The target is a DUF7673 domain-containing protein from Burkholderiaceae, and the stretch modelled here may be only one domain of it. Its sequence is: MQQQLMLTSEREALSRLLEFAMHRHSHQASRVANFLLAWWDPEKYGRFDLLDAWALDEGIRKDMVTVFDLVSHIASYPDTLGYKEQFLSLVRHHRHGVSE

The binder is a minibinder of 79 residues, and the first reference was this design: GLDKLSKENQEAVAKIQRLQEQIEAAYKAGDSAARYKLFLEMMREQKKLRDRLSSAESVMVGEALQPGLVRIQQMALAQ

Backbone model:
């Protein structure tokens, strides 16, 4: 408990989004990846278009709101929060031309 | 520990910790402009350090930086 930056609910929301995006190539998975990667390095991996939220399932949108709140106060990159390998996996999945 | 990092990376961690202290002081002084500038500087320093660290090193650095970030969060909530 002491020295903990992330609430359990924040950790769980981030994990659900990562799990969803890492294992799928759907439009929603791509938009979740855009959201997460915009936190990690928007110059390198791009930004998130807010209007994409219109096409996301409610559970995904709620998890994104939770993670946005996390990002707003955490003042850290995912690397130092222990997520570097998962974010690298996300890049391999969504930034190396899963496009046909 | 941090003693396993390169000297360059140890210095970067120390710089970020000093920026954390300056942000705390800016909160205590009610100096919003200084706080904003210091957060931007801390973000830039964290980005540079991030690009040099392995995953294991990133975890070690995260643990070292956490106490300062917790103090900053507590000050922000007290506003």
């Amino acid at each position: 408990m002491q020295q903990q930056l992330m609430l359990t609910s924040e950790r769980e929301a981030l994990s659900r989004l990562l799990e969803f995006a890492m294992h799928r190539h759907s439009h929603q998975a791509s938009r979740v990846a855009n959201f997460l990667l915009a936190w990690w390095d928007p110059e390198k991996y791009g930004r998130f278009d807010l209007l994409d939220a219109w096409a996301l399932d409610e559970g995904i949108r709620k998890d994104m709101v939770t993670v946005f709140d996390l990002v707003s106060h955490i003042a850290s990159y995912p690397d130092t929060l222990g997520y570097k390998e998962q974010f690298l996996s996300l890049v391999r999945h969504h930034r190396h031309g899963v496009s046909e | 520990g941090l003693d396993k990092l390169s000297k360059e990376n140890q210095e970067a961690v120390a710089k970020i910790q000093r920026l954390q202290e300056q942000i705390e002081a800016a909160y205590k002084a009610g100096d919003s402009a200084a706080r904003y500038k210091l957060f931007l500087e801390m973000m830039r320093e964290q980005k540079k350090l991030r690009d040099r660290l392995s995953s294991a090193e990133s975890v070690m650095v995260g643990e070292a930086l956490q106490p300062g970030l917790v103090r900053i969060q507590q000050m922000a909530l007290a506003q």

The site combines greasy and charged surface. The target offers M1, L5, A75 and Y77 for nonpolar packing, the acidic residues D41, E43, D79 and E85, and exposed backbone around W40 and A75. Helices 2 and 3 of the binder covered it. On helix 2, Q46 hydrogen-bonded to the backbone of the target's A75, while K47 and R50 both formed salt bridges with D41. On helix 3, S55 hydrogen-bonded to E85, S58 packed against D79, and Q66, L69 and V70 lay over L5. Every structure here, and every gain, loss or tie, is a computational estimate and not a measurement.

Following L69M, this binder was predicted to bind the target far more weakly than the reference. L69, on helix 3, had packed against the target's L5. The variant gave no trustworthy placement, so no contact can be read for M69. Methionine is also nonpolar, which suggests that greasiness alone was not enough and that the shape of leucine mattered. The reference stayed as it was.

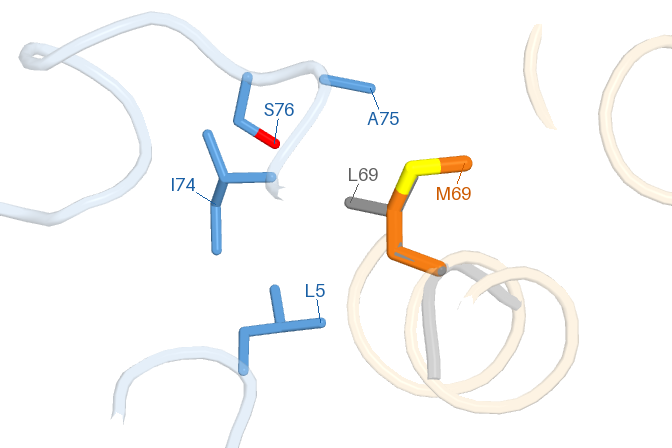
Close-up of L69M, with the old side chain in gray, the new one in orange and the target's L5, I74, A75 and S76 in blue. Each close-up shows one of several predicted models, with close polar atoms joined by dashes; some don't hold up in repeat predictions, and the text doesn't count them.

Following E63L + L69M, the complex with the target was modelled as much less stable than the reference. E63, also on helix 3, had no steady contact with the target, whereas L69 packed on L5. The model again settled on no reliable pose. L69M had already fared as badly alone, so the pair shows only that E63L did not visibly rescue it; what E63L did by itself remains unknown. Neither mutation was kept.

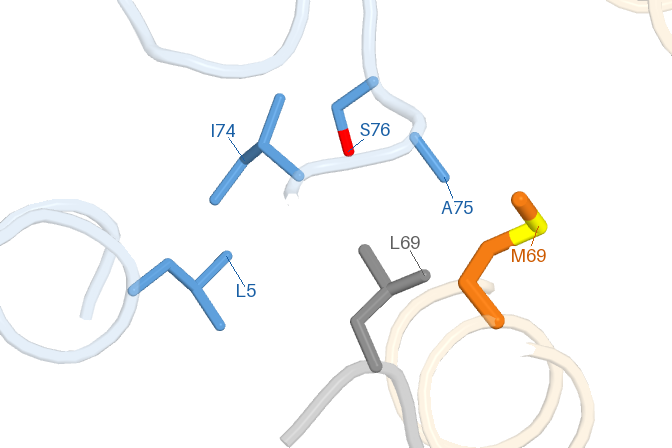
Close-up of L69M from the E63L + L69M variant, with the target's L5, I74, A75 and S76.

The predicted outcome of M42D for engagement of the target was essentially no change. Residue 42, on helix 2, only grazed the target's A75, and it did so as methionine and as aspartate alike. Elsewhere, the binder's L69 gained packing on A75, and Q73 gained packing on L5 and a hydrogen bond to its backbone. A position with so little contact can probably accept a polar side chain at little cost. The mutation was not carried forward.

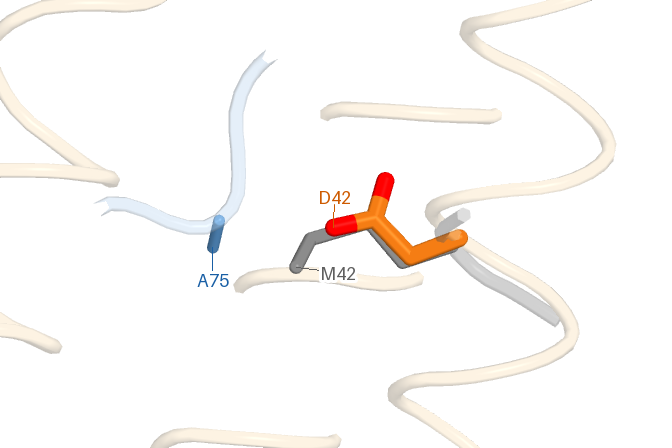
Close-up of M42D beside the target's A75.

It was through K47I that the binder was next modified, and its predicted affinity for the target fell sharply. K47, on helix 2, had made salt bridges with the target's D41 and E43 while packing on Y77. Isoleucine can pack but carries no charge, so it could not replace those salt bridges, and this is the likely reason for the loss. No dependable pose was found for I47. The reference kept its lysine.

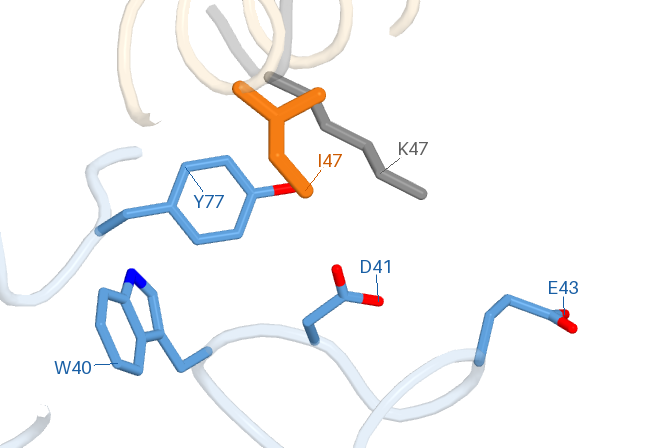
Close-up of K47I, with the target's W40, D41, E43 and Y77.

Given D51E + L77K, the variant was expected to fall short of the reference in binding the target. D51 sits on helix 2 and L77 near the end of helix 3, and neither had a steady contact with the target. The variant's own pose was too uncertain to interpret, so the contacts do not explain the drop, nor can it be assigned to either mutation from this variant. Both were dropped.

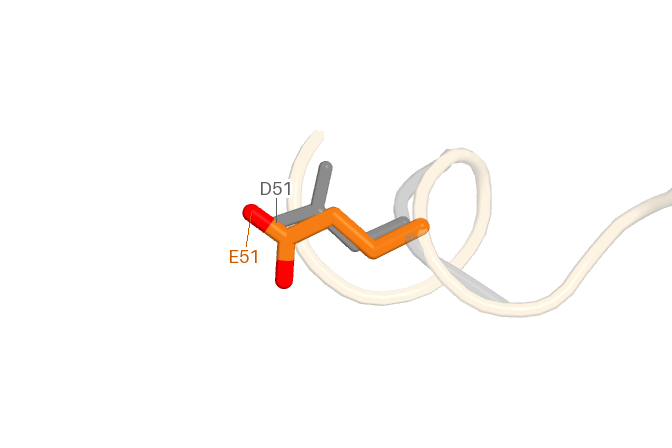
Close-up of D51E, where no target residue is close enough to be drawn.

Consequence of R50Q + S58D: markedly weakened binding, by prediction. R50, on helix 2, had hydrogen-bonded to the backbone of the target's W40, formed a salt bridge with D41 and packed on Y77 and D79. S58, on helix 3, had packed on D79. The new pose could not be trusted. An aspartate at 58 would probably bring negative charge towards the target's acidic D79, but with two mutations made together the blame cannot be divided. The reference was unchanged.

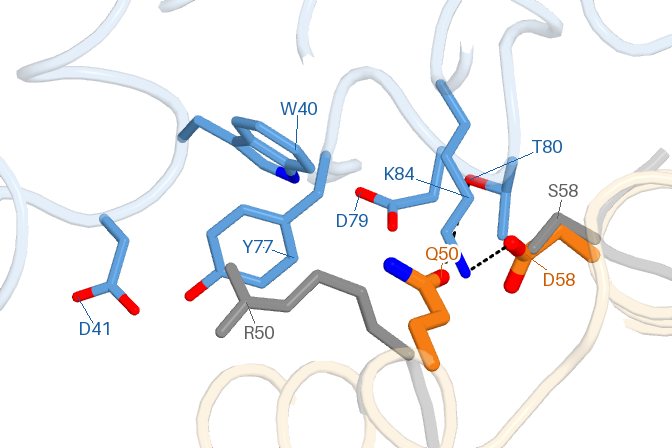
Close-up of R50Q + S58D, with the target's W40, D41, Y77, D79, T80 and K84.

Following S58M, this binder was predicted to bind the target more weakly than the reference. Here position 58 was tested alone. Serine had packed on the target's D79; methionine is bulkier and nonpolar, and probably a poorer neighbour for an acidic residue. The model offered no firm placement for M58, so this remains an inference. Serine stayed.

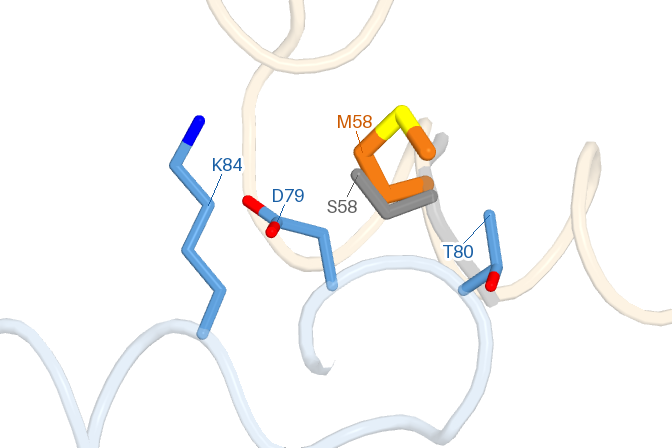
Close-up of S58M, with the target's D79, T80 and K84.

Following Q20Y + S54T, the complex with the target was modelled as more stable than the reference. Y20, on helix 1, had no steady contact with the target, just like the glutamine before it, and T54, in the loop between helices 2 and 3, merely brushed K84. Other binder residues shifted: R50 gained packing on W40, Q66 a hydrogen bond to Q4, and Q73 one to the backbone of H73, while L53 lost its backbone hydrogen bond to K84 and V70 its packing on Q3. These changes do not clearly explain the gain, and the two mutations cannot be separated. Both were carried forward in a new reference.

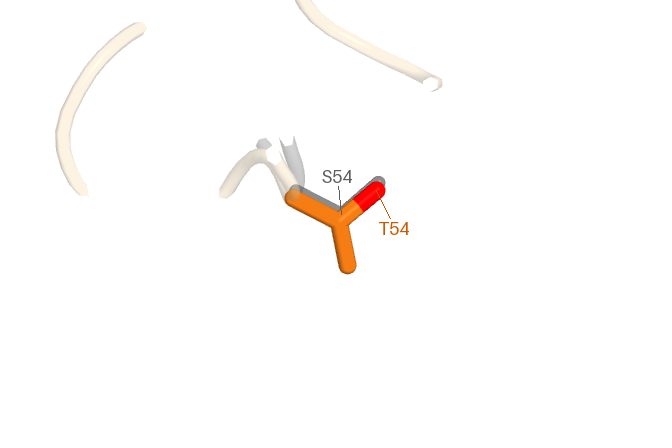
Close-up of S54T from the Q20Y + S54T variant, where no target residue is close enough to be drawn.

The predicted outcome of M42D + Q66L for engagement of the target was an improvement. D42 still only skimmed A75. Q66, on helix 3, had hydrogen-bonded to Q4 and to the backbone of M1 and Q2, and had packed on M1 and L5; L66 gave up the hydrogen bonds and packed on Q2, Q4 and L5. A nonpolar side chain plausibly suits the greasy surface of L5. M42D had made little difference when tried alone, though against an earlier reference, so Q66L is the likelier source of the gain without being proven so. Both mutations joined the reference.

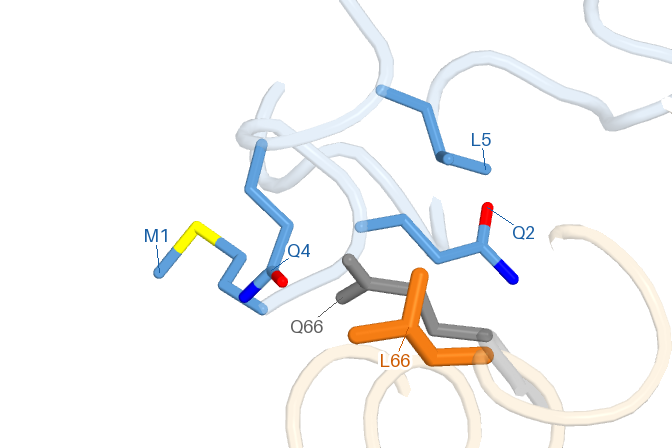
Close-up of Q66L from the M42D + Q66L variant, with the target's M1, Q2, Q4 and L5.

It was through R50V + V59K that the binder was then modified, and its predicted affinity for the target held about steady. V50 lost the arginine's contacts with W40, D41 and Y77, but kept packing on D79 and the backbone hydrogen bond to K84. On helix 3, V59 had packed on M1, while K59 only touched D79 and G82 lightly. Meanwhile K47 gained a hydrogen bond to the backbone of W40 and packing on D41, though it lost its salt bridge with E43. K47 may have made up for part of what R50 gave away. Neither mutation was adopted.

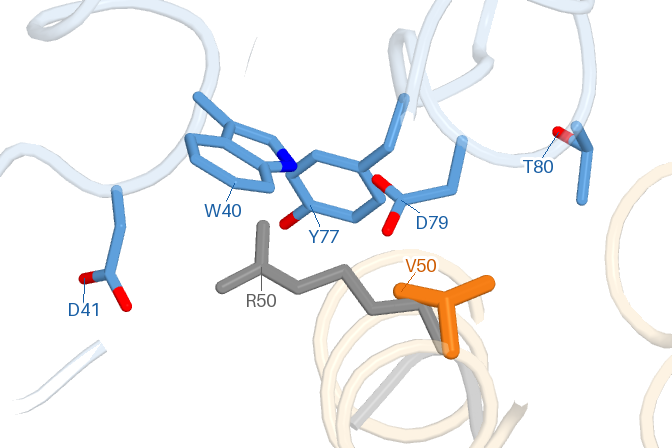
Close-up of R50V from the R50V + V59K variant, with the target's W40, D41, Y77, D79 and T80.

Given V61A + L69F, the variant was expected to fall far short of the reference in binding the target. V61, on helix 3, had only light contact with T80, while L69 packed on Q2 and L5. The model reached no convincing pose. Phenylalanine is nonpolar but larger and aromatic, so it may not fit where leucine did, though V61A, made alongside it, could have contributed. The reference kept V61 and L69.

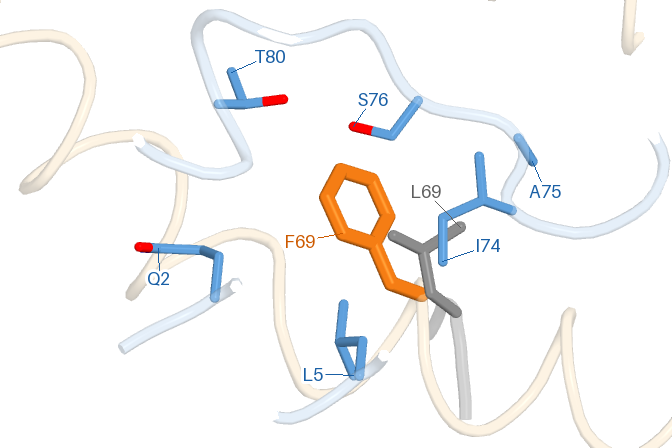
Close-up of L69F from the V61A + L69F variant, with the target's Q2, L5, I74, A75, S76 and T80.

Consequence of L77K: weakened binding, by prediction. This time the helix 3 mutation stood alone. Neither L77 nor K77 had a steady contact with the target. L69 gained packing on A75 and Q73 a hydrogen bond to the backbone of L5, but R50 lost its packing on W40. These mixed shifts do not account for the loss. Leucine was retained.

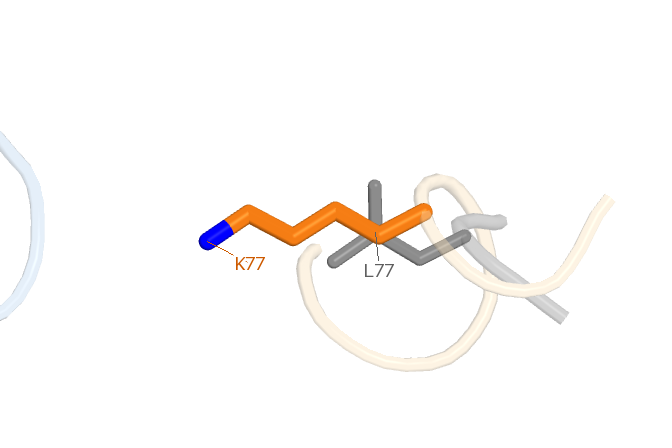
Close-up of L77K, where no target residue is close enough to be drawn.

Following R50N, this binder was predicted to bind the target more strongly than the reference. N50 gave up the salt bridge with D41, the hydrogen bond to the backbone of W40 and the packing on W40, D41 and Y77, keeping its packing on D79 and its backbone hydrogen bond to K84. K47 then gained a hydrogen bond to that same W40 backbone and packing on D41, while its salt bridge with E43 disappeared. S55 also lost packing on K84, and L66 on Q4. The smaller asparagine may have left K47 more room at D41, although a simple count of contacts would not have foretold a gain. R50N was carried forward.

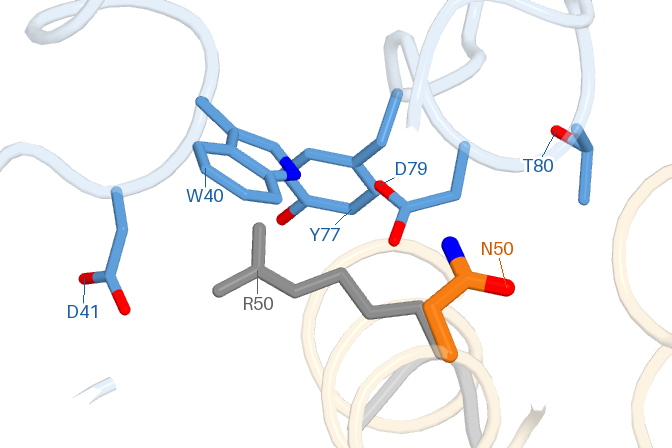
Close-up of R50N, with the target's W40, D41, Y77, D79 and T80.

Following K47R + N50R, the complex with the target was modelled as less stable than the reference. R50 recovered its salt bridge with D41 and its hydrogen bond to the backbone of W40, and packed on D41, Y77 and D79. R47 paired with E43 instead of D41 and lost the hydrogen bond to W40's backbone. The binder's D51 now lay close to the target's D41, two like charges, and L53 lost its backbone hydrogen bond to K84. Two bulky arginines so close together may have competed for the same acidic spot. The reference kept K47 and N50.

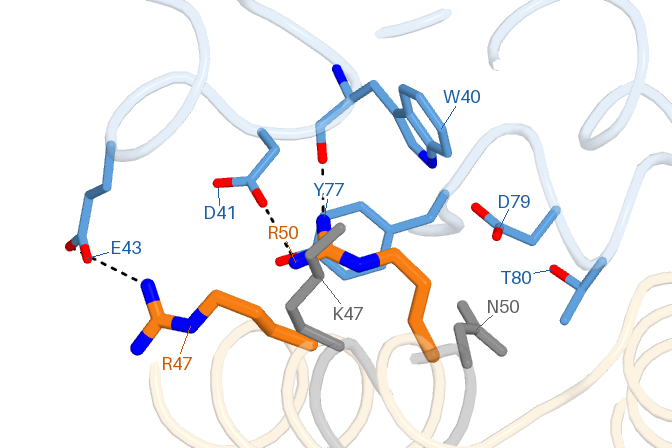
Close-up of K47R + N50R, with the target's W40, D41, E43, Y77, D79 and T80.

The predicted outcome of Q46Y + S58T for engagement of the target was a heavy loss. Q46, on helix 2, had hydrogen-bonded to the backbone of A75 and packed on Y77; S58 had packed on D79. No pose was reliable enough to show what replaced these contacts. Tyrosine is much larger than glutamine and may not have fitted, while threonine is a milder change from serine, but the pair does not reveal which did the harm. Neither was kept.

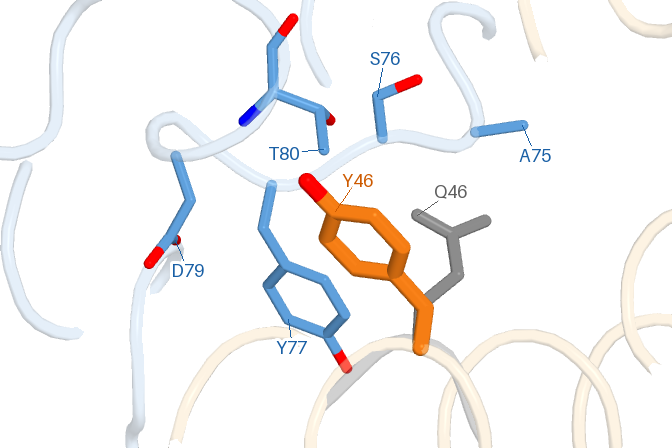
Close-up of Q46Y from the Q46Y + S58T variant, laid onto the earlier design's pose, with the target's A75, S76, Y77, D79 and T80.

It was through K47H + S55N that the binder was modified next, and its predicted affinity for the target dropped steeply. H47 kept packing on D41 and Y77 and hydrogen-bonded to D41, but the salt bridge and the hydrogen bond to W40's backbone were gone. On helix 3, N55 kept the hydrogen bond to E85 and added packing on K84. Histidine carries a full positive charge less readily than lysine, which may explain some of the loss, with the share due to S55N left open. The reference did not change.

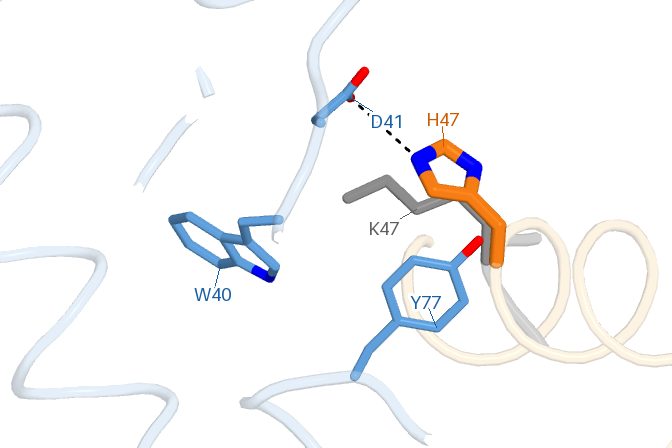
Close-up of K47H from the K47H + S55N variant, with the target's W40, D41 and Y77.

Given K47N + L66Q, the variant was expected to fall far short of the reference in binding the target. K47 had held D41 through a salt bridge, and L66 had packed on M1 and L5. Asparagine is shorter and uncharged, and glutamine is polar where leucine was greasy, so either change could plausibly hurt. With no settled pose, their effects cannot be told apart. Lysine and leucine both remained.

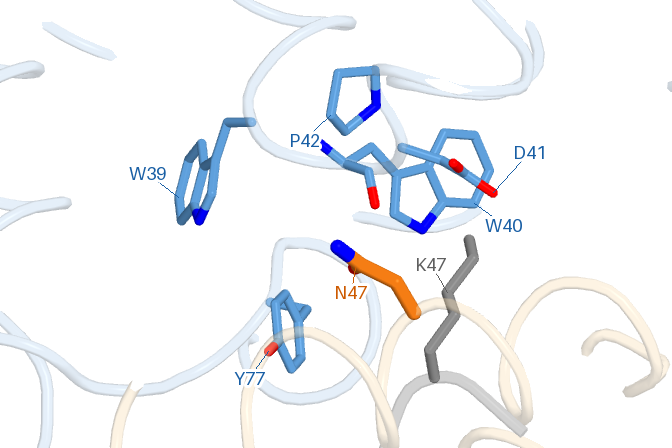
Close-up of K47N from the K47N + L66Q variant, with the target's W39, W40, D41, P42 and Y77.

Consequence of E63A: weakened binding, by prediction. E63 had only brushed the target's Q2, and A63 had no steady contact at all. L69 gained packing on S76, and Q73 gained packing on L5 and a hydrogen bond to its backbone, but K47 lost its hydrogen bond to the backbone of W40. That last loss may have contributed, yet the contacts leave the result only partly explained. Glutamate stayed.

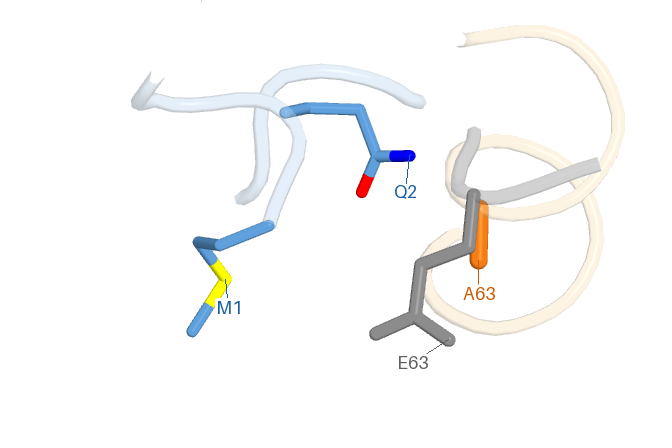
Close-up of E63A, with the target's M1 and Q2.

Following Q73D, this binder was predicted to bind the target about as strongly as the reference. Q73, on helix 3, had lightly touched L5, H73 and I74; D73 hydrogen-bonded to the target's H73. V70 gained packing on L5 and L77 on H73, while K47 lost its hydrogen bond to the backbone of W40. Gains and losses may roughly have balanced. The mutation was not adopted.

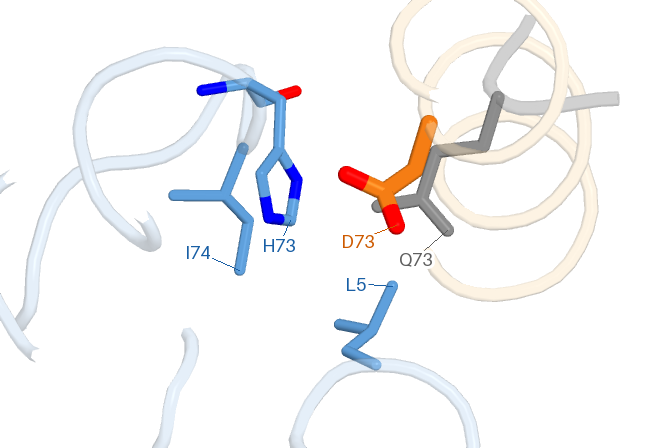
Close-up of Q73D, with the target's L5, H73 and I74.

The best design overall was therefore the reference set by R50N, which also carried Q20Y, M42D, S54T and Q66L. It was predicted to bind far more strongly than the starting design, with a confidently modelled interface: GLDKLSKENQEAVAKIQRLYEQIEAAYKAGDSAARYKLFLEDMREQKKLNDRLTSAESVMVGEALLPGLVRIQQMALAQ

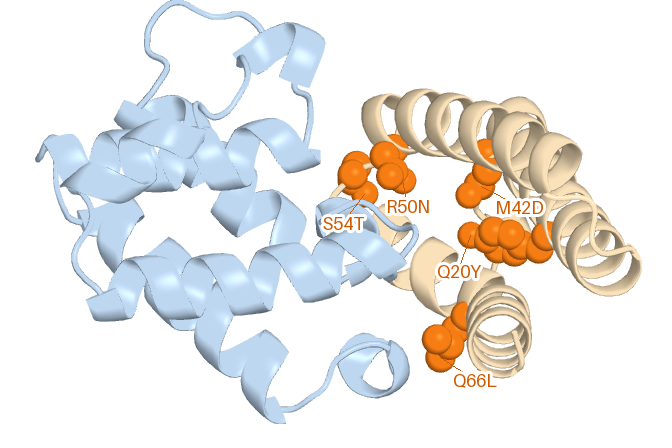
The whole final complex, with the target in pale blue, the binder in pale orange and the side chains that differ from the start as orange spheres.

Taken together, the predictions favor a binder that places one well-positioned lysine at 47, facing the target's D41 and the backbone of W40. Isoleucine there was heavily penalised on its own, and histidine, asparagine and arginine all appeared in losing pairs. Next to it, position 50 favors a small polar asparagine over arginine, even though arginine made more contacts. Glutamine at 46 is worth keeping for the backbone of A75 and for Y77, though its only replacement, tyrosine, was tested alongside another change.

On helix 3, position 69 calls for leucine against L5: methionine failed alone, and phenylalanine failed in company. Leucine at 66 also appears to suit the greasy surface of M1 and L5, though it was never tested alone. Position 58, beside the acidic D79, favors a small serine over methionine, and adding negative charge there looks risky. S55 is a sensible partner for E85, but the evidence on replacing it is indirect.

Direct contact is not the whole story. E63 and L77 barely met the target, yet replacing either one alone was predicted to hurt, so both are best left in place. Positions 42 and 73 tolerated aspartate with little change. The predictions favor avoiding the loss of positive charge at 47, a bulkier or differently shaped side chain at 69, and the assumption that more contacts always mean tighter binding.